The site on this bacterial HTH arsR-type domain-containing protein poses a problem of mixed chemistry. Its helices and loops present lysines, arginines and histidines alongside acidic groups and exposed leucine and proline, so a binder has to cover nonpolar surface while finding partners for the polar groups beside it.

Target sequence: MRGEKNLFVQSSEDDLHAAAFLAKSLADENRLRILLAVSGEKKAVSRIVEELGISQPLVSHHLKELKRALLVTVERKGPFVYYQVADKSVLEIIAGLKDLAARLLEQRTRF

Starting minibinder, 93 residues: SNAELAEIIDQMLEEMKAMLEAVKNDPKMAKLVKKLEEVIAQIEAGTLTPDQVVEAMNDLLDVAEKYIADPEVARHFERLKDLLNEYVRVTEQ

All structures and outcomes described here were computed, and none was measured.

The binder initially engaged the site through helices 3 and 4. From helix 3, D51 and N58 hydrogen-bonded to target S55 and H61, respectively, while D62 and E65 paired with target K64 and R68. From helix 4, D82 paired with target K24, and N85 and E92 supplied further hydrogen bonds. Binder V54, L84 and V88 lay against the patch formed by target L58 and H61.

## Design 1: D51A and D82M

With D51A and D82M, predicted affinity was compromised relative to the start. The binder gave up two carboxylates, one hydrogen-bonded to target S55 and the other paired with target K24. Neither nonpolar replacement could make those interactions, but the variant could not be placed reliably, and the cost could not be divided between the substitutions.

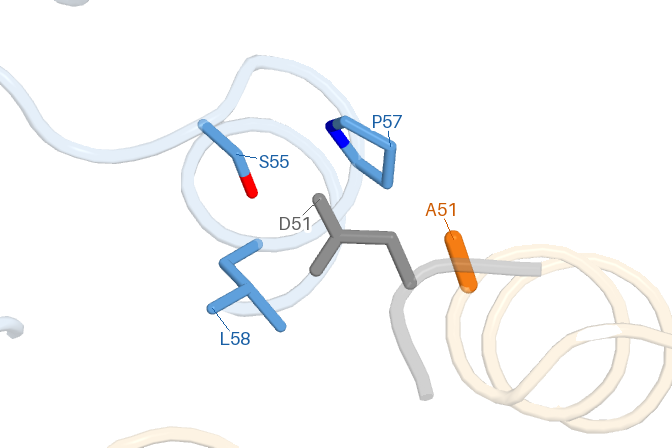
Binder D51A near target S55, P57 and L58, with the old side chain gray, the new one orange and target residues blue. The close-ups each come from a single predicted structure, whose polar contacts are dashed; some don't hold up in repeat predictions, and the text doesn't count them.

## Design 2: E92K

Carrying E92K, the binder was predicted to attach far less firmly. Its glutamate had sat close to the like charge of target D28, which might have made lysine look attractive, but it had also hydrogen-bonded to target N30 and H62. No dependable pose emerged for the variant. I would infer that those bonds were worth more than relief from the repulsion.

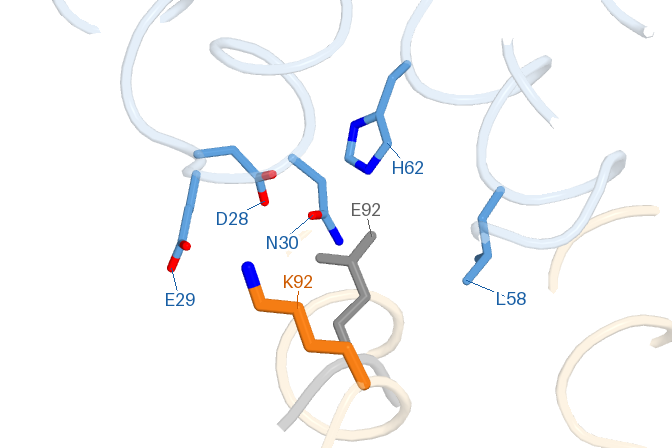
Binder E92K with target D28, N30, L58 and H62.

## Design 3: D51E and L61Q

The thing to know about D51E with L61Q is that the pair strengthened the modelled interaction. On binder helix 3, the longer E51 kept the hydrogen bond to target S55 and reached target P57, against which binder E55 now also rested. Binder position 61 only grazed target R68, whether as leucine or glutamine. The added proline contact may have helped, although neither substitution was tested alone. Both were carried forward.

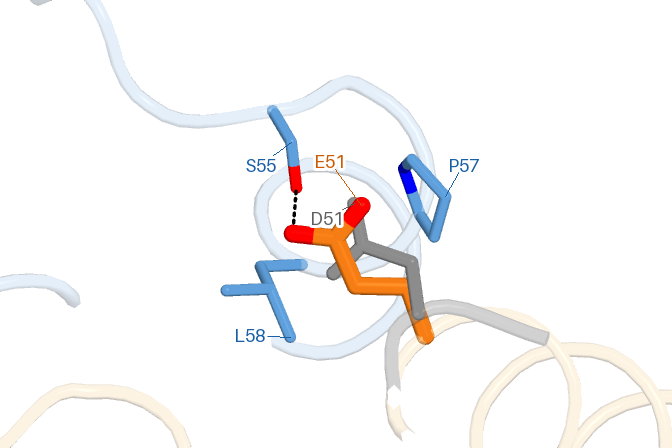
Binder D51E with target S55, P57 and L58.

## Design 4: K81Q and V88H

Seemingly, the K81Q and V88H variant had far lower affinity than the running best, as computed. On binder helix 4, K81 had leaned on target E65, and V88 on target L58 and H61. A larger, polar imidazole may fit poorly where valine sat, but the variant's pose was too uncertain to confirm this, and K81Q may have contributed.

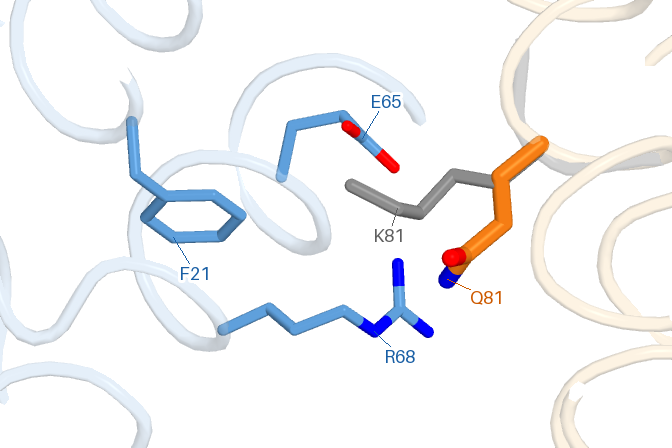
Binder K81Q near target F21, E65 and R68, with the variant laid onto the earlier design's pose.

## Design 5: E92N

On this prediction, E92N would make binding weaker. The shorter, neutral amide kept a hydrogen bond to target N30 but lost the one to H62. Binder helix 3 also adjusted, with V54 and N58 trading interactions with target H61 for ones with P57. Removing the charge near target D28 apparently did not repay the loss of glutamate's reach.

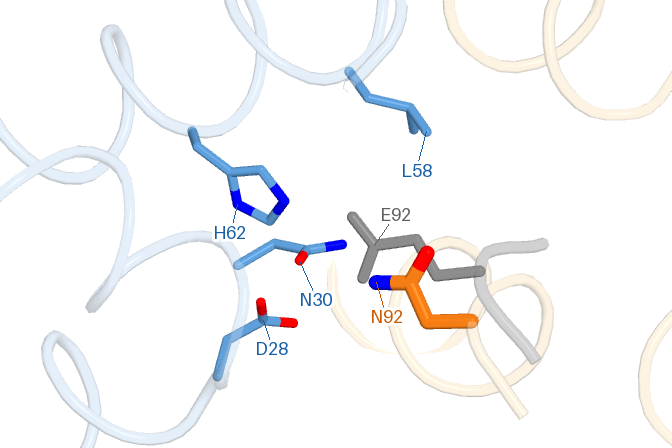
Binder E92N with target D28, N30, L58 and H62.

## Design 6: E55R and L84F

Predicted affinity was severely compromised by E55R with L84F. The binder shifted on the target: position 55 left target P57 to form a salt bridge with E50, and position 84 left target H61 for S46. The hydrogen bonds from binder E51 to target S55 and from binder N58 to target H61 disappeared. The new ion pair seems to have been poor compensation for the original fit.

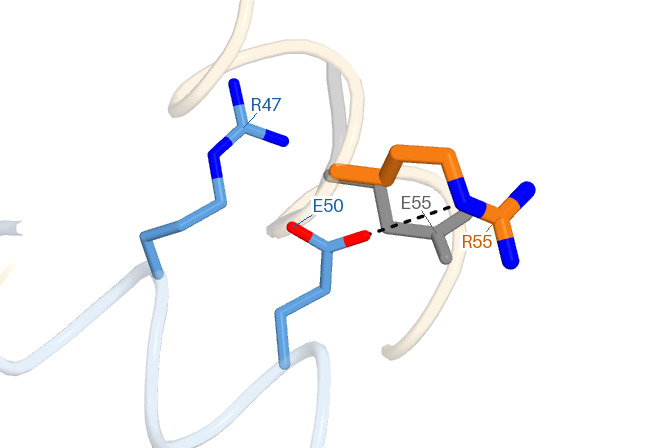
Binder E55R near target R47 and E50, with the old binder laid onto the new pose.

## Design 7: K81Y and N85H

Carrying K81Y and N85H, the binder was expected to hold the target less firmly. Binder N85 had hydrogen-bonded to target R31, H61 and E65, a role suited to an amide that both donates and accepts. Histidine retained only target E65, while the tyrosine at binder position 81 lay against target R68. The thinner network is a plausible cause, though the tyrosine's share is unknown.

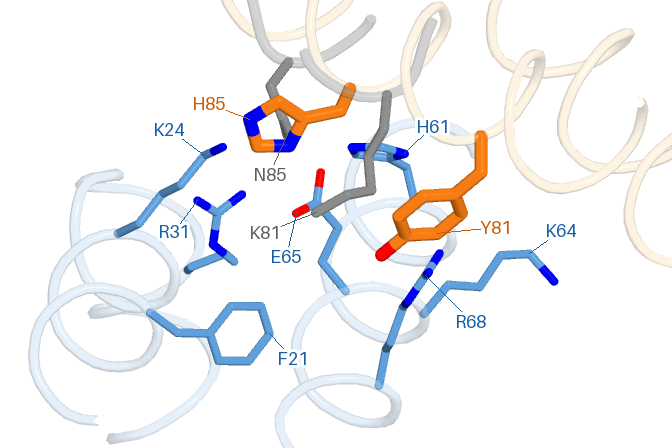
Binder N85H and K81Y with target residues including R31, H61, E65 and R68.

## Design 8: E51D and K81T

Together, E51D and K81T strengthened the predicted interaction. The restored aspartate kept its bond to target S55 but let go of P57, and threonine only skimmed target E65 and R68. Binder V54 and N58 exchanged interactions with target H61 for ones with P57, and binder E65 lost its salt bridge to target R68.

These contacts do not readily explain the gain. Removing a lysine near a basic stretch of the target may have helped, but that effect was not isolated. The new running best differed from the start by L61Q and K81T.

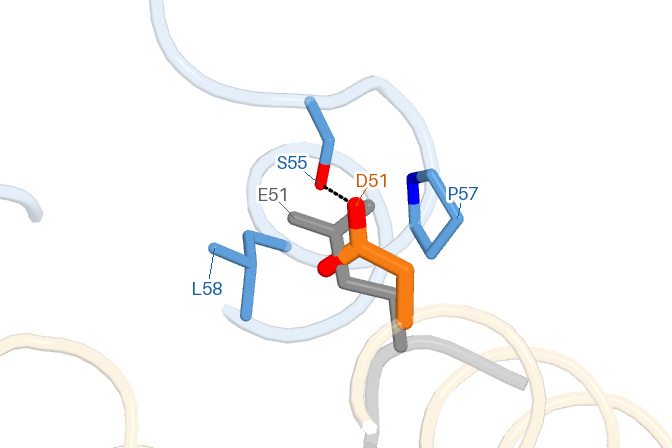
Binder E51D with target S55, P57 and L58.

## Design 9: N85Y and E92N

The modelled affinity of the N85Y and E92N variant appeared lower than that of the running best. The bulky tyrosine left target R31, H61 and E65 to lie against K24 and bond to its backbone, while binder D82 lost its salbridge to that lysine. Binder N92 bonded to target D28 in place of N30 and H62. Both positions found new partners, but presumably less useful ones.

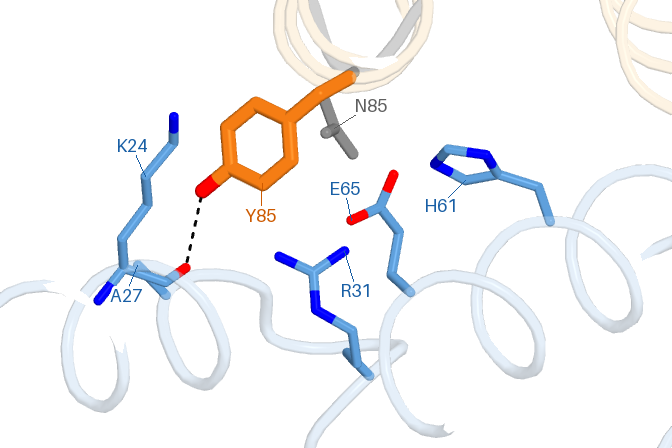
Binder N85Y with target K24, R31, H61 and E65.

## Design 10: N58D

By this prediction, N58D would make binding stronger. On binder helix 3, the asparagine had bonded to the backbone of target P57. Aspartate bonded to target H61 instead and stayed against H61 and K64. Around it, binder V54 returned to target H61, D51 met target P57, and D62 gained a salt bridge to target R68.

This single substitution added negative charge with almost no change in size, which probably suited the neighbouring target histidine and lysine. It was carried forward.

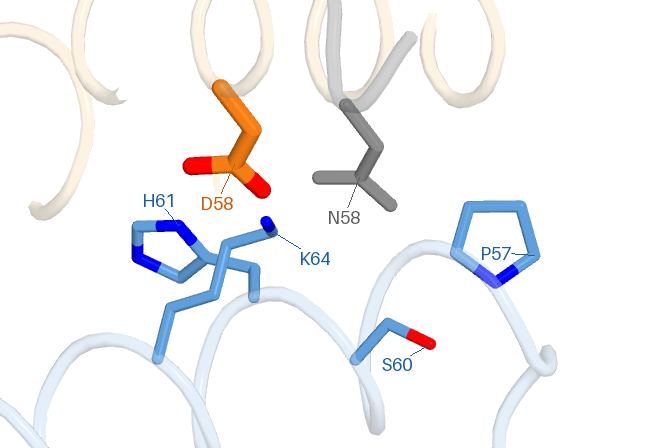
Binder N58D with target P57, S60, H61 and K64.

## Design 11: E55M and A69G

Predicted affinity was essentially unaltered by E55M with A69G. Methionine rested on target P57 as glutamate had, suggesting that this contact did not need a charge. In the binder's loop, glycine gave up only a glancing contact with target Q10. Neither substitution was kept.

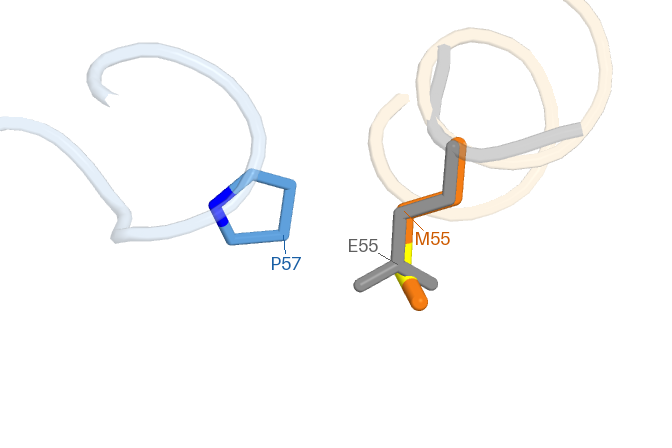
Binder E55M with target P57.

## Design 12: D51L and D58E

With D51L and D58E, the binder was predicted to attach far less firmly. Leucine touched target L58 but could not hydrogen-bond to S55. Binder E58 kept the bond to target H61 while losing contact with K64. Binder D62 also lost its salt bridge to target R68, and T91 parted from target L58. Either the missing polar anchor or the longer acid could have unsettled the fit.

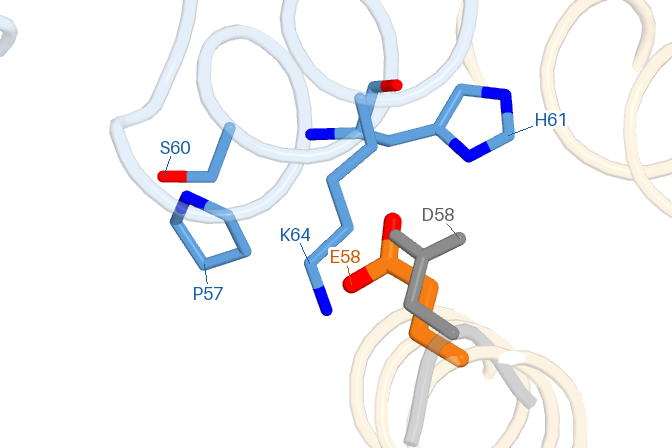
Binder D58E with target P57, S60, H61 and K64.

## Design 13: E92H

The thing to know about E92H is that it greatly weakened the computed interaction. Histidine bonded to target N30 and touched I54, but the bond to target H62 was gone. Binder I68 and F77 also came away from target L7, and T91 from target L58. As with asparagine, keeping the N30 bond appeared insufficient, which points to a need for glutamate's combination of length and carboxylate.

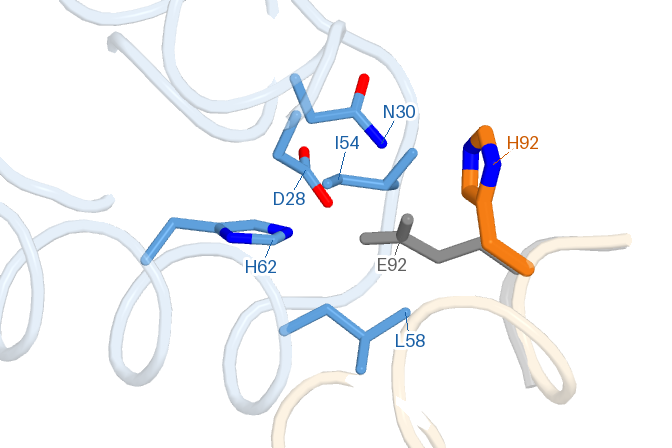
Binder E92H with target D28, N30, I54, L58 and H62.

## Design 14: D51E and D58E

Compared with the running best, the D51E and D58E variant had far lower predicted affinity. Both acids grew by a methylene and kept their hydrogen bonds, to target S55 and H61 respectively. The losses lay elsewhere: binder V54 left target L58, and target R68 lost its salbridge with binder D62 and its packing against binder E65. A new pairing of binder E78 with target K24 did not make up for this.

Because D51E had been part of a favourable pair in design 3, I suspect the extra length at binder position 58, although D58E was never tested alone.

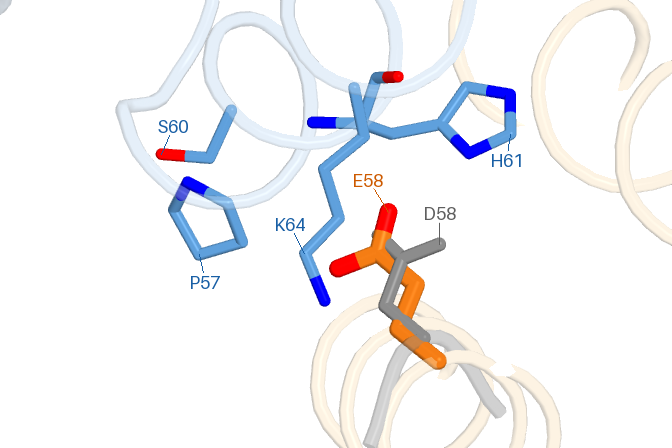
Binder D58E beside target P57, S60, H61 and K64.

## Design 15: I68V

On this prediction, I68V would make binding little different. Shortening this binder loop residue removed its contact with target L7, so that contact probably contributed little by itself. The running best kept isoleucine.

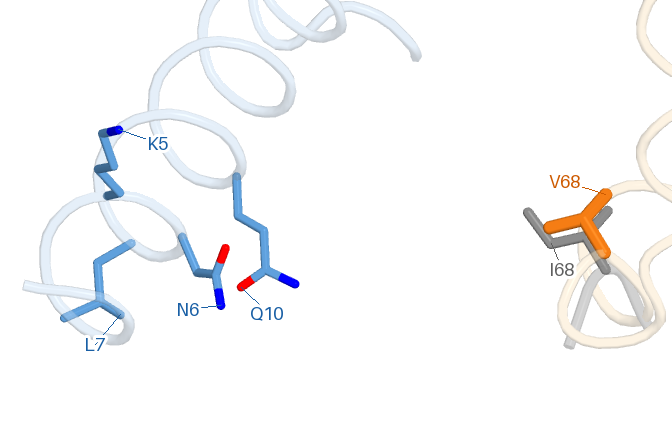
Binder I68V with target K5, N6, L7 and Q10.

## Design 16: E55M and D82T

For E55M with D82T, computed affinity was about unchanged. Methionine again lay on target P57, while threonine surrendered the salt bridge to target K24 and found no lasting partner. That ion pair thus looked dispensable, at least alongside E55M. Neither substitution was carried forward.

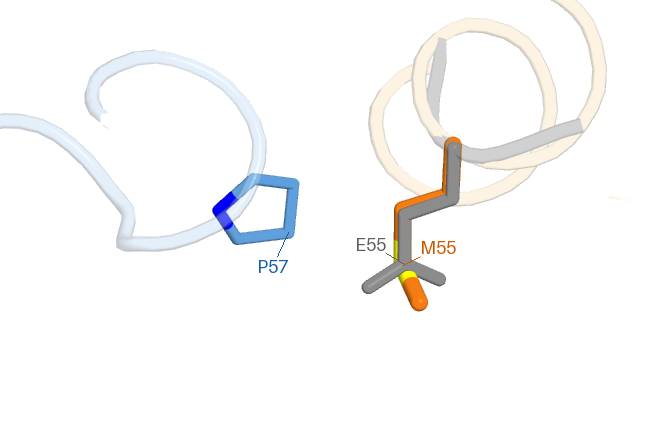
Binder E55M beside target P57.

## Design 17: D82I and L84F

Carrying D82I and L84F, the binder was expected to attach far less firmly. Isoleucine lost the salt bridge to target K24, and phenylalanine remained against target H61. Elsewhere, binder D62 separated from target R68, and binder I68 and F77 from target L7. Since design 16 had tolerated losing the K24 pairing, crowding by the aromatic ring is the likelier cause, though an effect of isoleucine cannot be excluded.

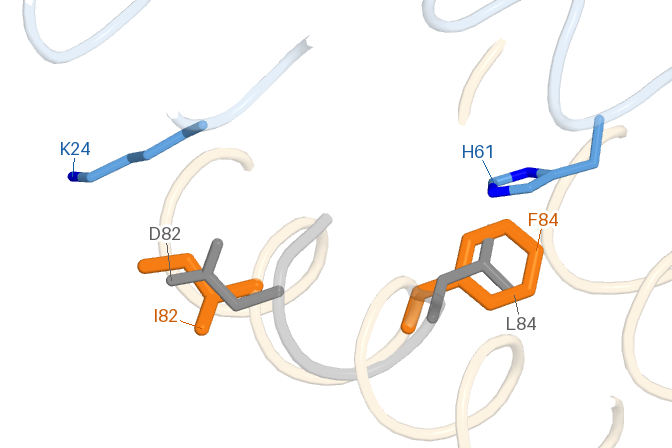
Binder L84F and D82I with target K24 and H61.

## Design 18: E78D and T91I

E78D with T91I left the predicted interaction much as it was. Neither acid at binder position 78 held a persistent target contact, and isoleucine lay against target L58 as threonine had. Both helix 4 positions seemed tolerant of these changes, and the running best stood.

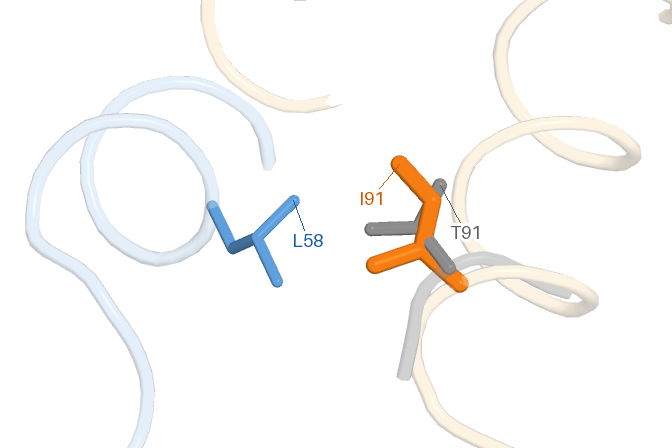
Binder T91I with target L58.

## What the target wants

The best overall was design 10, carrying N58D, L61Q and K81T. It was predicted to bind far better than the start, and its interface was modelled with confidence.

Final sequence: SNAELAEIIDQMLEEMKAMLEAVKNDPKMAKLVKKLEEVIAQIEAGTLTPDQVVEAMDDLQDVAEKYIADPEVARHFERLTDLLNEYVRVTEQ

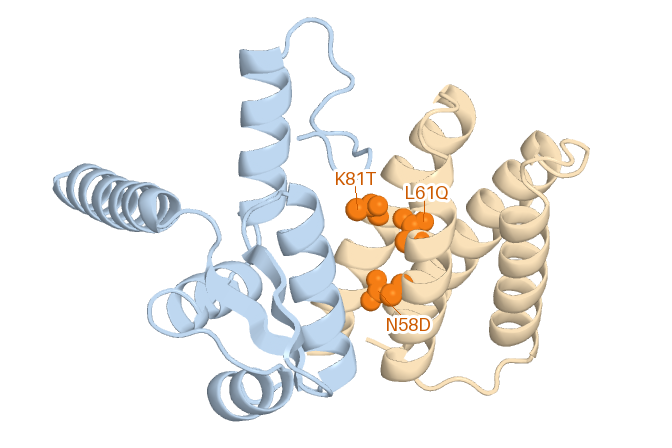
The whole final complex, with the target pale blue, the binder pale orange and side chains that differ from the start as orange spheres.

The predictions favor an acidic face on binder helix 3, with a short carboxylate at position 58 against target H61 and K64, D62 and E65 toward the target's K64 and R68 patch, and a hydrogen-bond acceptor at 51 for target S55. On helix 4 they favor asparagine at 85, linking target R31, H61 and E65, and glutamate at 92, reaching target N30 and H62 despite nearby D28. Aliphatic side chains at binder positions 54, 84 and 88 cover the target's L58 and H61 patch. The evidence is cleanest for binder D58 and E92, where single substitutions isolated the effects. Binder Q61 and T81 each arrived as part of a pair.

Binder positions 68, 69, 78 and 91 tolerated the modest changes tried, as did 55 with methionine and 82 with threonine. The predictions argue against replacing binder E92 and, on the less direct evidence of paired substitutions, against a longer acid at 58, a nonpolar residue at 51, arginine at 55, or aromatic rings at 84, 85 and 88.